Researcher: The residue that stands out at this site is a tryptophan, on a target helix beside leucines and charged side chains. The target is a putative acyl-CoA dehydrogenase from Pseudomonadota, possibly just one domain of it, and the binder is a 64-residue minibinder.

Target sequence: MDFQLNEEQSMLQNSVRRFMEDNCAFDKRASVVDKGSFDSGHWQQLADLGLLGLTVPEEFGGMNCTAVESALVMEEIGRVLCVEPYWAVAVLAAQTLVATRDAKAAPLLQALCLGEVLPVLAHEEAEARGNTALVQTRATAIDGDRWHLNGEKVAVVAGNVAELLIVSARTSGNHDSEQGISLFLVDPKAPGVERRDVRLIDNRWASHLYLRNVEVSQKNLLGVAGLGLAALRHGIEQATAALCAEAVGVMERSLWITRDYLKIRKQFGQLLGDFQSLQHRMSEMLIELELSRGMLHYALSSLDKGPAERARALSAAKAHIGKSGHFVCGQAIQLHGGIGVTEEYVIGHYFKRMTLINSALGSSMHHFEQLAAQERSAVA

Starting binder: MKEYVKIILERIKERGITKEEYEKILKQKYGDFFSDEEIEKIVDKIFDEEYIEKYVKSYSNFEF

Predicted complex (target, then binder):
Amino acid sequence: MDFQLNEEQSMLQNSVRRFMEDNCAFDKRASVVDKGSFDSGHWQQLADLGLLGLTVPEEFGGMNCTAVESALVMEEIGRVLCVEPYWAVAVLAAQTLVATRDAKAAPLLQALCLGEVLPVLAHEEAEARGNTALVQTRATAIDGDRWHLNGEKVAVVAGNVAELLIVSARTSGNHDSEQGISLFLVDPKAPGVERRDVRLIDNRWASHLYLRNVEVSQKNLLGVAGLGLAALRHGIEQATAALCAEAVGVMERSLWITRDYLKIRKQFGQLLGDFQSLQHRMSEMLIELELSRGMLHYALSSLDKGPAERARALSAAKAHIGKSGHFVCGQAIQLHGGIGVTEEYVIGHYFKRMTLINSALGSSMHHFEQLAAQERSAVA
Amino acid sequence: MKEYVKIILERIKERGITKEEYEKILKQKYGDFFSDEEIEKIVDKIFDEEYIEKYVKSYSNFEF
Repeated sequence: MDFQLNEEQSMLQNSVRRFMEDNCAFDKRASVVDKGSFDSGHWQQLADLGLLGLTVPEEFGGMNCTAVESALVMEEIGRVLCVEPYWAVAVLAAQTLVATRDAKAAPLLQALCLGEVLPVLAHEEAEARGNTALVQTRATAIDGDRWHLNGEKVAVVAGNVAELLIVSARTSGNHDSEQGISLFLVDPKAPGVERRDVRLIDNRWASHLYLRNVEVSQKNLLGVAGLGLAALRHGIEQATAALCAEAVGVMERSLWITRDYLKIRKQFGQLLGDFQSLQHRMSEMLIELELSRGMLHYALSSLDKGPAERARALSAAKAHIGKSGHFVCGQAIQLHGGIGVTEEYVIGHYFKRMTLINSALGSSMHHFEQLAAQERSAVA
Repeated sequence: MKEYVKIILERIKERGITKEEYEKILKQKYGDFFSDEEIEKIVDKIFDEEYIEKYVKSYSNFEF
């Protein structure tokens, strides 16, 4: 991203970088993370800077920027291992709401941009394994305008702090039919909603949700019943690009930390091995980072293209960047030796973040299989 | 696999910079750790279709 930013994009990147460096002290966040939350003051500062509504249309109080600007924010989040749930709320939830094109989303988007509400998407199910159209959570009609929701959601990032849930549920069709998925606004404290919170290895939080006869009505329905998949796909595609950008930030910072460590050790004659061989391993890490920047650019440039090109570009980027990030962050630990495996030193935490980025919204393996499936269909 | 290699190479080229411009940027950014010769070798690999193809093939058995 750094090589061809215009003046406004460079100013955004520098402002976000300063904010993150000033406010994301690695040693000081443990107490907030242990309590299952993040610093609400930092969240409000992100809102005041316009960053929560960065890609939200101006009619809802947003900045109407593109995924390129969102990626700049995400790279800086990755550089400091920010724990605020930005991609889950300000990208995934926000863009899903925008894509519903429902007037009921307008006050939610306005409140989100001001930092006043935390909407969270509850879509993922254990059986789906990356298939966005596989929704087993069922909306069973009670009468003409009401349903009961029954099902389970997994890995709901920021579910523990959600003030409103956007729940995918099947109103018609088979479990994996592309038509028949609906999106409902659900109060997380509503009768029948049970939540189990899990601390992730990167010090963020997620939830498993159980929905037992949760009553919703037409007032809770976003968009047209049965036609919710398009909005889901849009939000997930935007968030997939955001995660790719976070991974690039994680890789870049891991490389810089390792470079500085090795330079200091060389200056004091304390290298763990031959310096030339250590430089060779560092050059492999730099190659991976630079290839990953190319793939991030590909993903971002695809977002205004047709559905097939977007799916191909996003899967290629997520698959490549997931493998590259695992390699770069793993090498960074190895090059630090004993200190690299300690909880007190930051380098191991970059690997943990990269592991979760790779599992979110499809692993490298999932995306390689998507590419292979596209290749087979194109030949046939 | 060949299609995935083409995607990588095309997207590096779509960044709109020449190999020489890329070398200059990386020398400025990483020159305090890598020599000019090392940077040149890194960029040579990034622009080398055979290297990228071999690199992609090594992923065929990758596990997370």

How do the two fit together?

Modeller: All the structures and binding effects here are predictions, since none of these binders has been made or tested. That tryptophan is the target's W256, which meets Y30 in binder helix 2. Helix 1 lies against the target's Y298 and H320, helix 3 against I287, and helix 4 against E288 and K323. Each variant is compared with the best design so far.

Researcher: What does D32K do in binder helix 2?

Modeller: It ranks worse. D32 forms salt bridges with the target's R259 and K263, whereas the lysine finds no steady partner. Placing a positive charge beside that basic pair probably explains the drop.

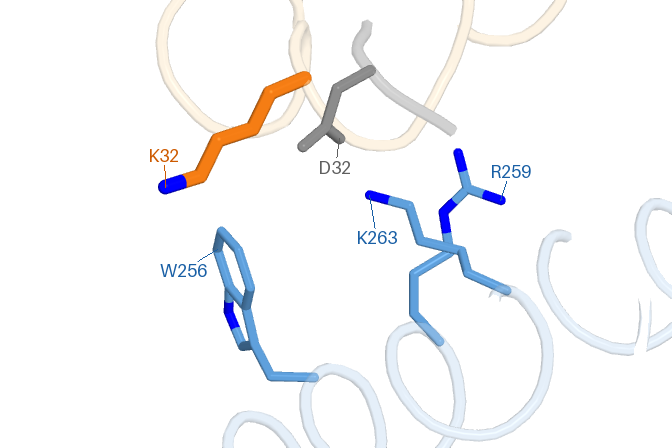
D32K near target W256, R259 and K263, with the old side chain gray, the new one orange and target residues blue. Dashes in these pictures mark polar contacts in a single prediction; the discussion ignores those that don't recur across predictions.

Researcher: And F33Y in helix 2, together with K45W in helix 3?

Modeller: The calculation strongly disfavors the pair. Originally, F33 lies among the target's R259, L262, K263, F275, Q279 and M282, and K45 rests on I287. Both replacements add bulk, but the variant has no reliable predicted pose, so I can't describe new contacts or say which is responsible.

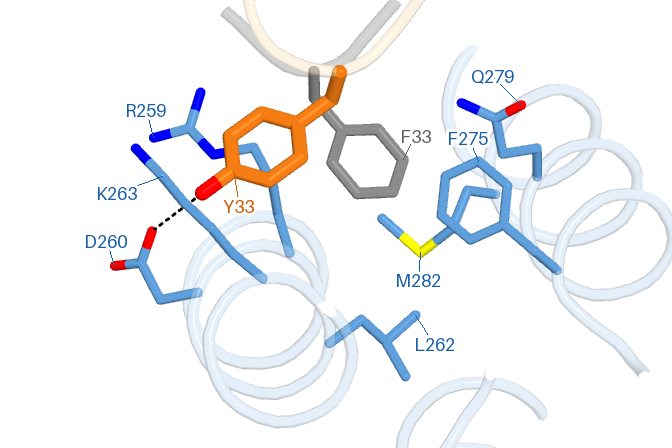
F33Y with target R259, L262, K263, F275, Q279 and M282.

Researcher: What about F34N, in the loop after helix 2, with F64T at the binder's tip?

Modeller: Computed binding goes down. F34 covers the target's M282, S283 and L286, while asparagine only grazes S283. F64 lies against target K323 and S364, and threonine makes no lasting contact. Both trade a broad nonpolar ring for a small polar group, so lost packing is a likely cause, though their shares can't be separated.

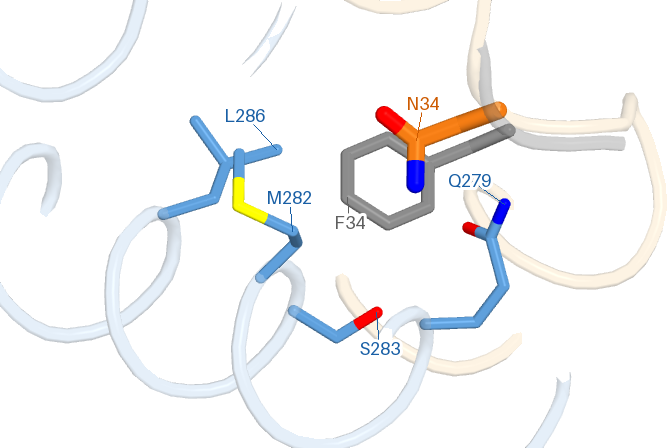
F34N with target Q279, M282, S283 and L286.

Researcher: How does F33I fare alongside Y59M in helix 4?

Modeller: It ranks far higher and becomes the best design so far. I33 packs against the target's L255, W256 and R259, leaving the L262 and F275 side of the patch but keeping the backbone hydrogen bond to Q279. M59 gives up the tyrosine's hydrogen bonds to target E288 and S324, stays on K323 and adds H320. Binder Y30 also gains a hydrogen bond to target E252. These aliphatic side chains may let the helices seat better, but neither substitution can take the credit alone.

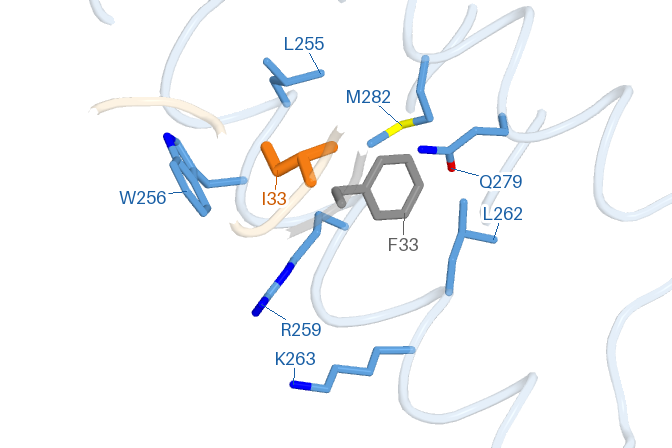
F33I with target L255, W256, R259, L262, K263, Q279 and M282.

Researcher: With those two carried forward, what happens with Y55F in helix 4?

Modeller: Predicted affinity decreases sharply. The ring still sits on the target's E288 and L291, but without the hydroxyl it cannot hydrogen-bond to E288 and S324. Binder Y4 also loses its hydrogen bond to target H320. The hydroxyl seems to anchor this region, perhaps especially now that M59 offers that polar pair no partner.

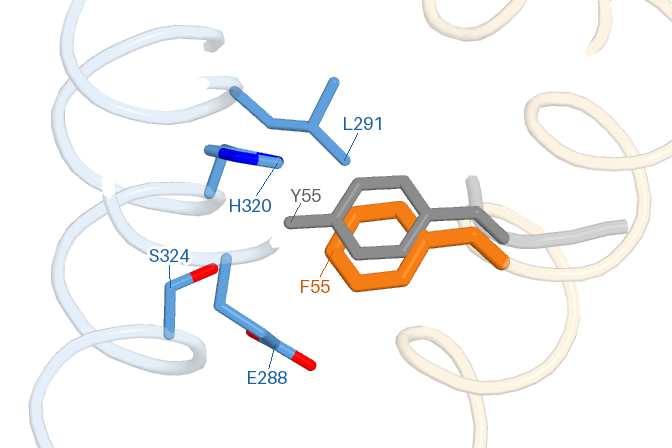
Y55F with target E288, L291, H320 and S324.

Researcher: What does R11S do in helix 1?

Modeller: This variant ranks better, so it is the new best design so far. Arginine packs on the target's Y298 and forms a salt bridge with E309. Serine loses the bridge but sits against both G294 and Y298. Target M295 now meets binder I7 instead of I8. Glycine leaves the target's backbone exposed, and a small residue may let helix 1 settle against it.

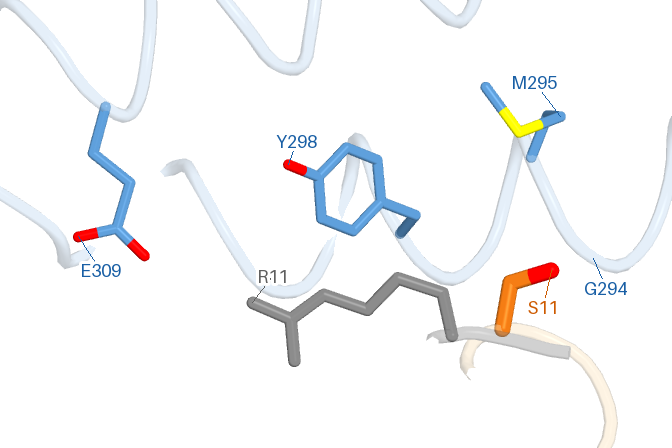
R11S with target G294, M295, Y298 and E309.

Researcher: Building on that, what about I42H in helix 3?

Modeller: It ranks much lower. Isoleucine fits against the target's S283, L286 and I287. Histidine keeps the last two but moves from S283 toward E290. A flat, polar ring is probably a poor match for this mostly nonpolar patch.

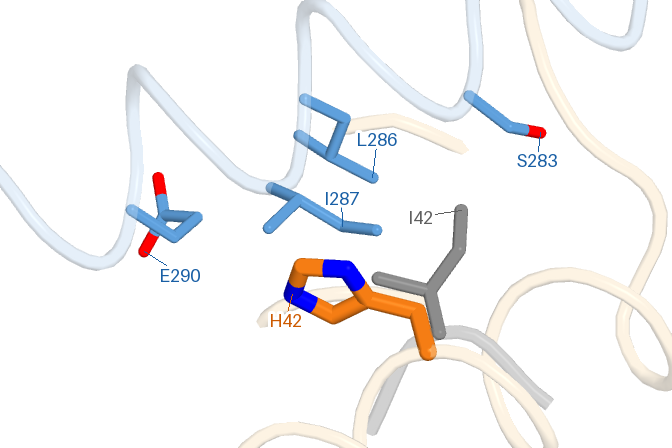
I42H with target S283, L286, I287 and E290.

Researcher: And E63I, near the end of helix 4?

Modeller: The ranking hardly moves, so E63 stays. Glutamate just brushes the target's A372, while isoleucine packs on F368. That looks like a sensible hydrophobic contact, yet it brings no clear benefit at this edge of the interface.

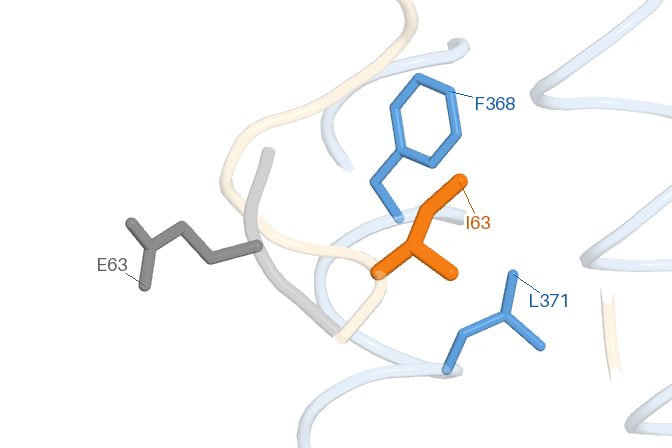
E63I with target F368 and L371, the old binder laid onto the new pose.

Researcher: How does R15K in helix 1 compare?

Modeller: Computed binding is about the same, and R15 is retained. Arginine forms a salt bridge with the target's D2 and leans on H297, whereas lysine only skims target Q4. The contacts don't explain why losing that bridge costs so little.

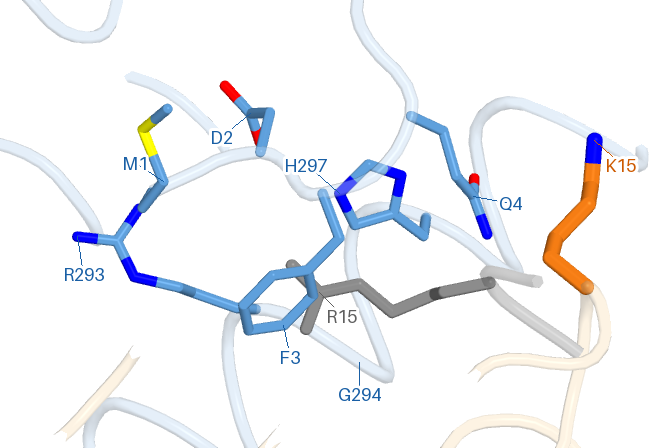
R15K with target D2, F3, Q4, R293, G294 and H297.

Researcher: What about its neighbor, with E14S?

Modeller: Predicted affinity increases, making this the best design so far. Glutamate scarcely reaches the target's H297, but serine hydrogen-bonds to it, with a backbone hydrogen bond as well. Farther away, binder E63 comes to rest on target K323. The short side chain plausibly places its hydroxyl at the right distance from the histidine.

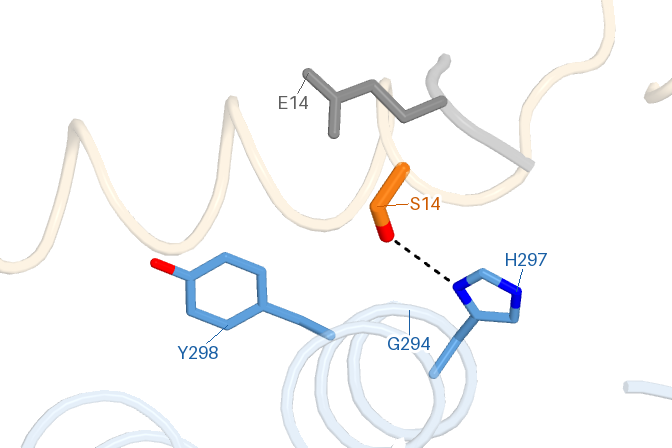
E14S with target G294, H297 and Y298.

Researcher: Keeping S14, what does I42Y do in helix 3?

Modeller: It is heavily disfavored by the calculation. Like histidine, tyrosine stays on the target's L286 and I287 but trades S283 for E290. Binder I46 also loses target E290, and binder I52 loses L291. Both rings shift the same way, which suggests that this spot needs isoleucine's compact, branched shape.

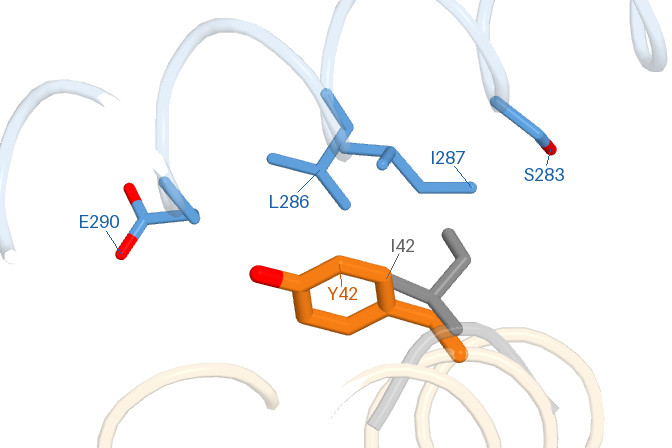
I42Y with target S283, L286, I287 and E290.

Researcher: And K29R in helix 2?

Modeller: It ranks about level, so K29 remains. Lysine forms salt bridges with the target's D2 and E252. Arginine keeps the one to D2 and packs against that residue, but loses E252. Both sit near the like charge of target R293. Either basic side chain appears adequate here.

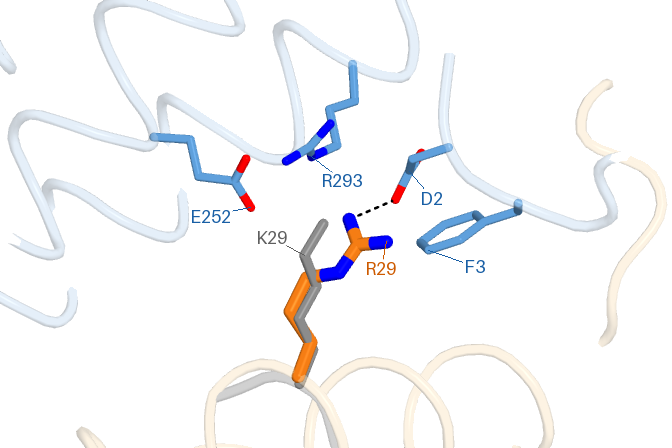
K29R with target D2, F3, E252 and R293.

Researcher: What happens when E3D in helix 1 is combined with Y55F?

Modeller: Computed binding goes down. Binder D3 preserves the salt bridge to the target's R312 but comes close to E375, another acid. F55 keeps its packing on target E288, L291 and H320, yet again lacks the hydrogen bonds to E288 and S324. That fits the earlier Y55F result, although the background differs and the effect of E3D isn't isolated.

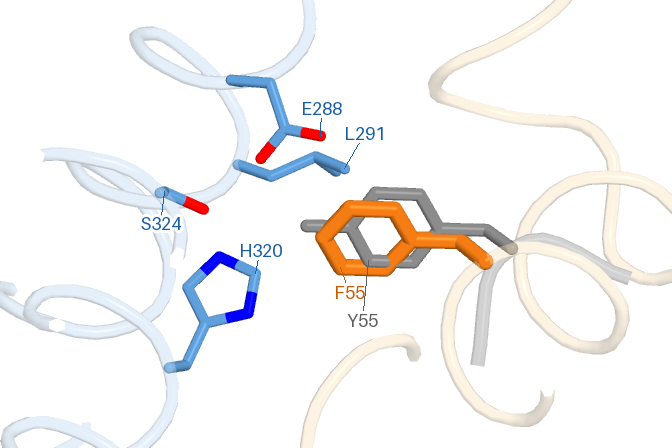
Y55F with target E288, L291, H320 and S324.

Researcher: Which design is best overall?

Modeller: The one carrying R11S, E14S, F33I and Y59M. It ranks far better than the start, and its interface is predicted with confidence.

Final binder: MKEYVKIILESIKSRGITKEEYEKILKQKYGDIFSDEEIEKIVDKIFDEEYIEKYVKSMSNFEF

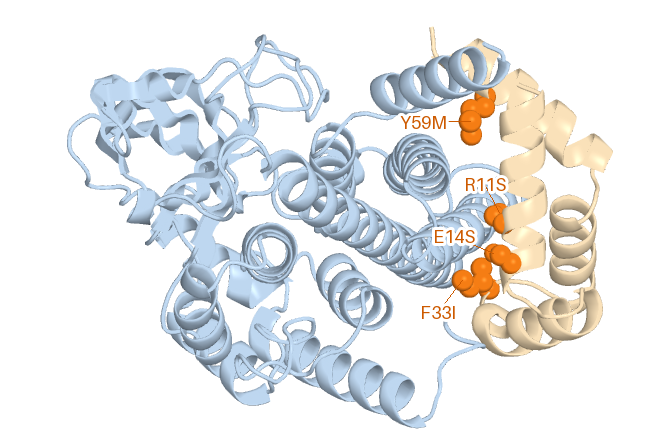
The final complex, with the target pale blue, the binder pale orange and side chains that differ from the start as orange spheres.

Researcher: What does this target want from a binder?

Modeller: The predictions favor a nonpolar core with well-placed hydroxyls. The clearest preferences are binder I42 against the target's S283, L286 and I287, and Y55 hydrogen-bonding to target E288 and S324. In helix 1, they favor small serines at 11 and 14, facing target G294, Y298 and H297. Aliphatic I33 by target W256 and M59 by target K323 are favored as a pair. Binder Y4, I7 and Y30 supply further packing, though they are never varied, while the substitutions at 15, 29 and 63 make little difference.

The calculation disfavors rings at binder position 42, removing the hydroxyl at 55, and a positive charge at 32 beside target R259 and K263. It also disfavors combining F33Y with K45W, or replacing both F34 and F64 with small polar residues.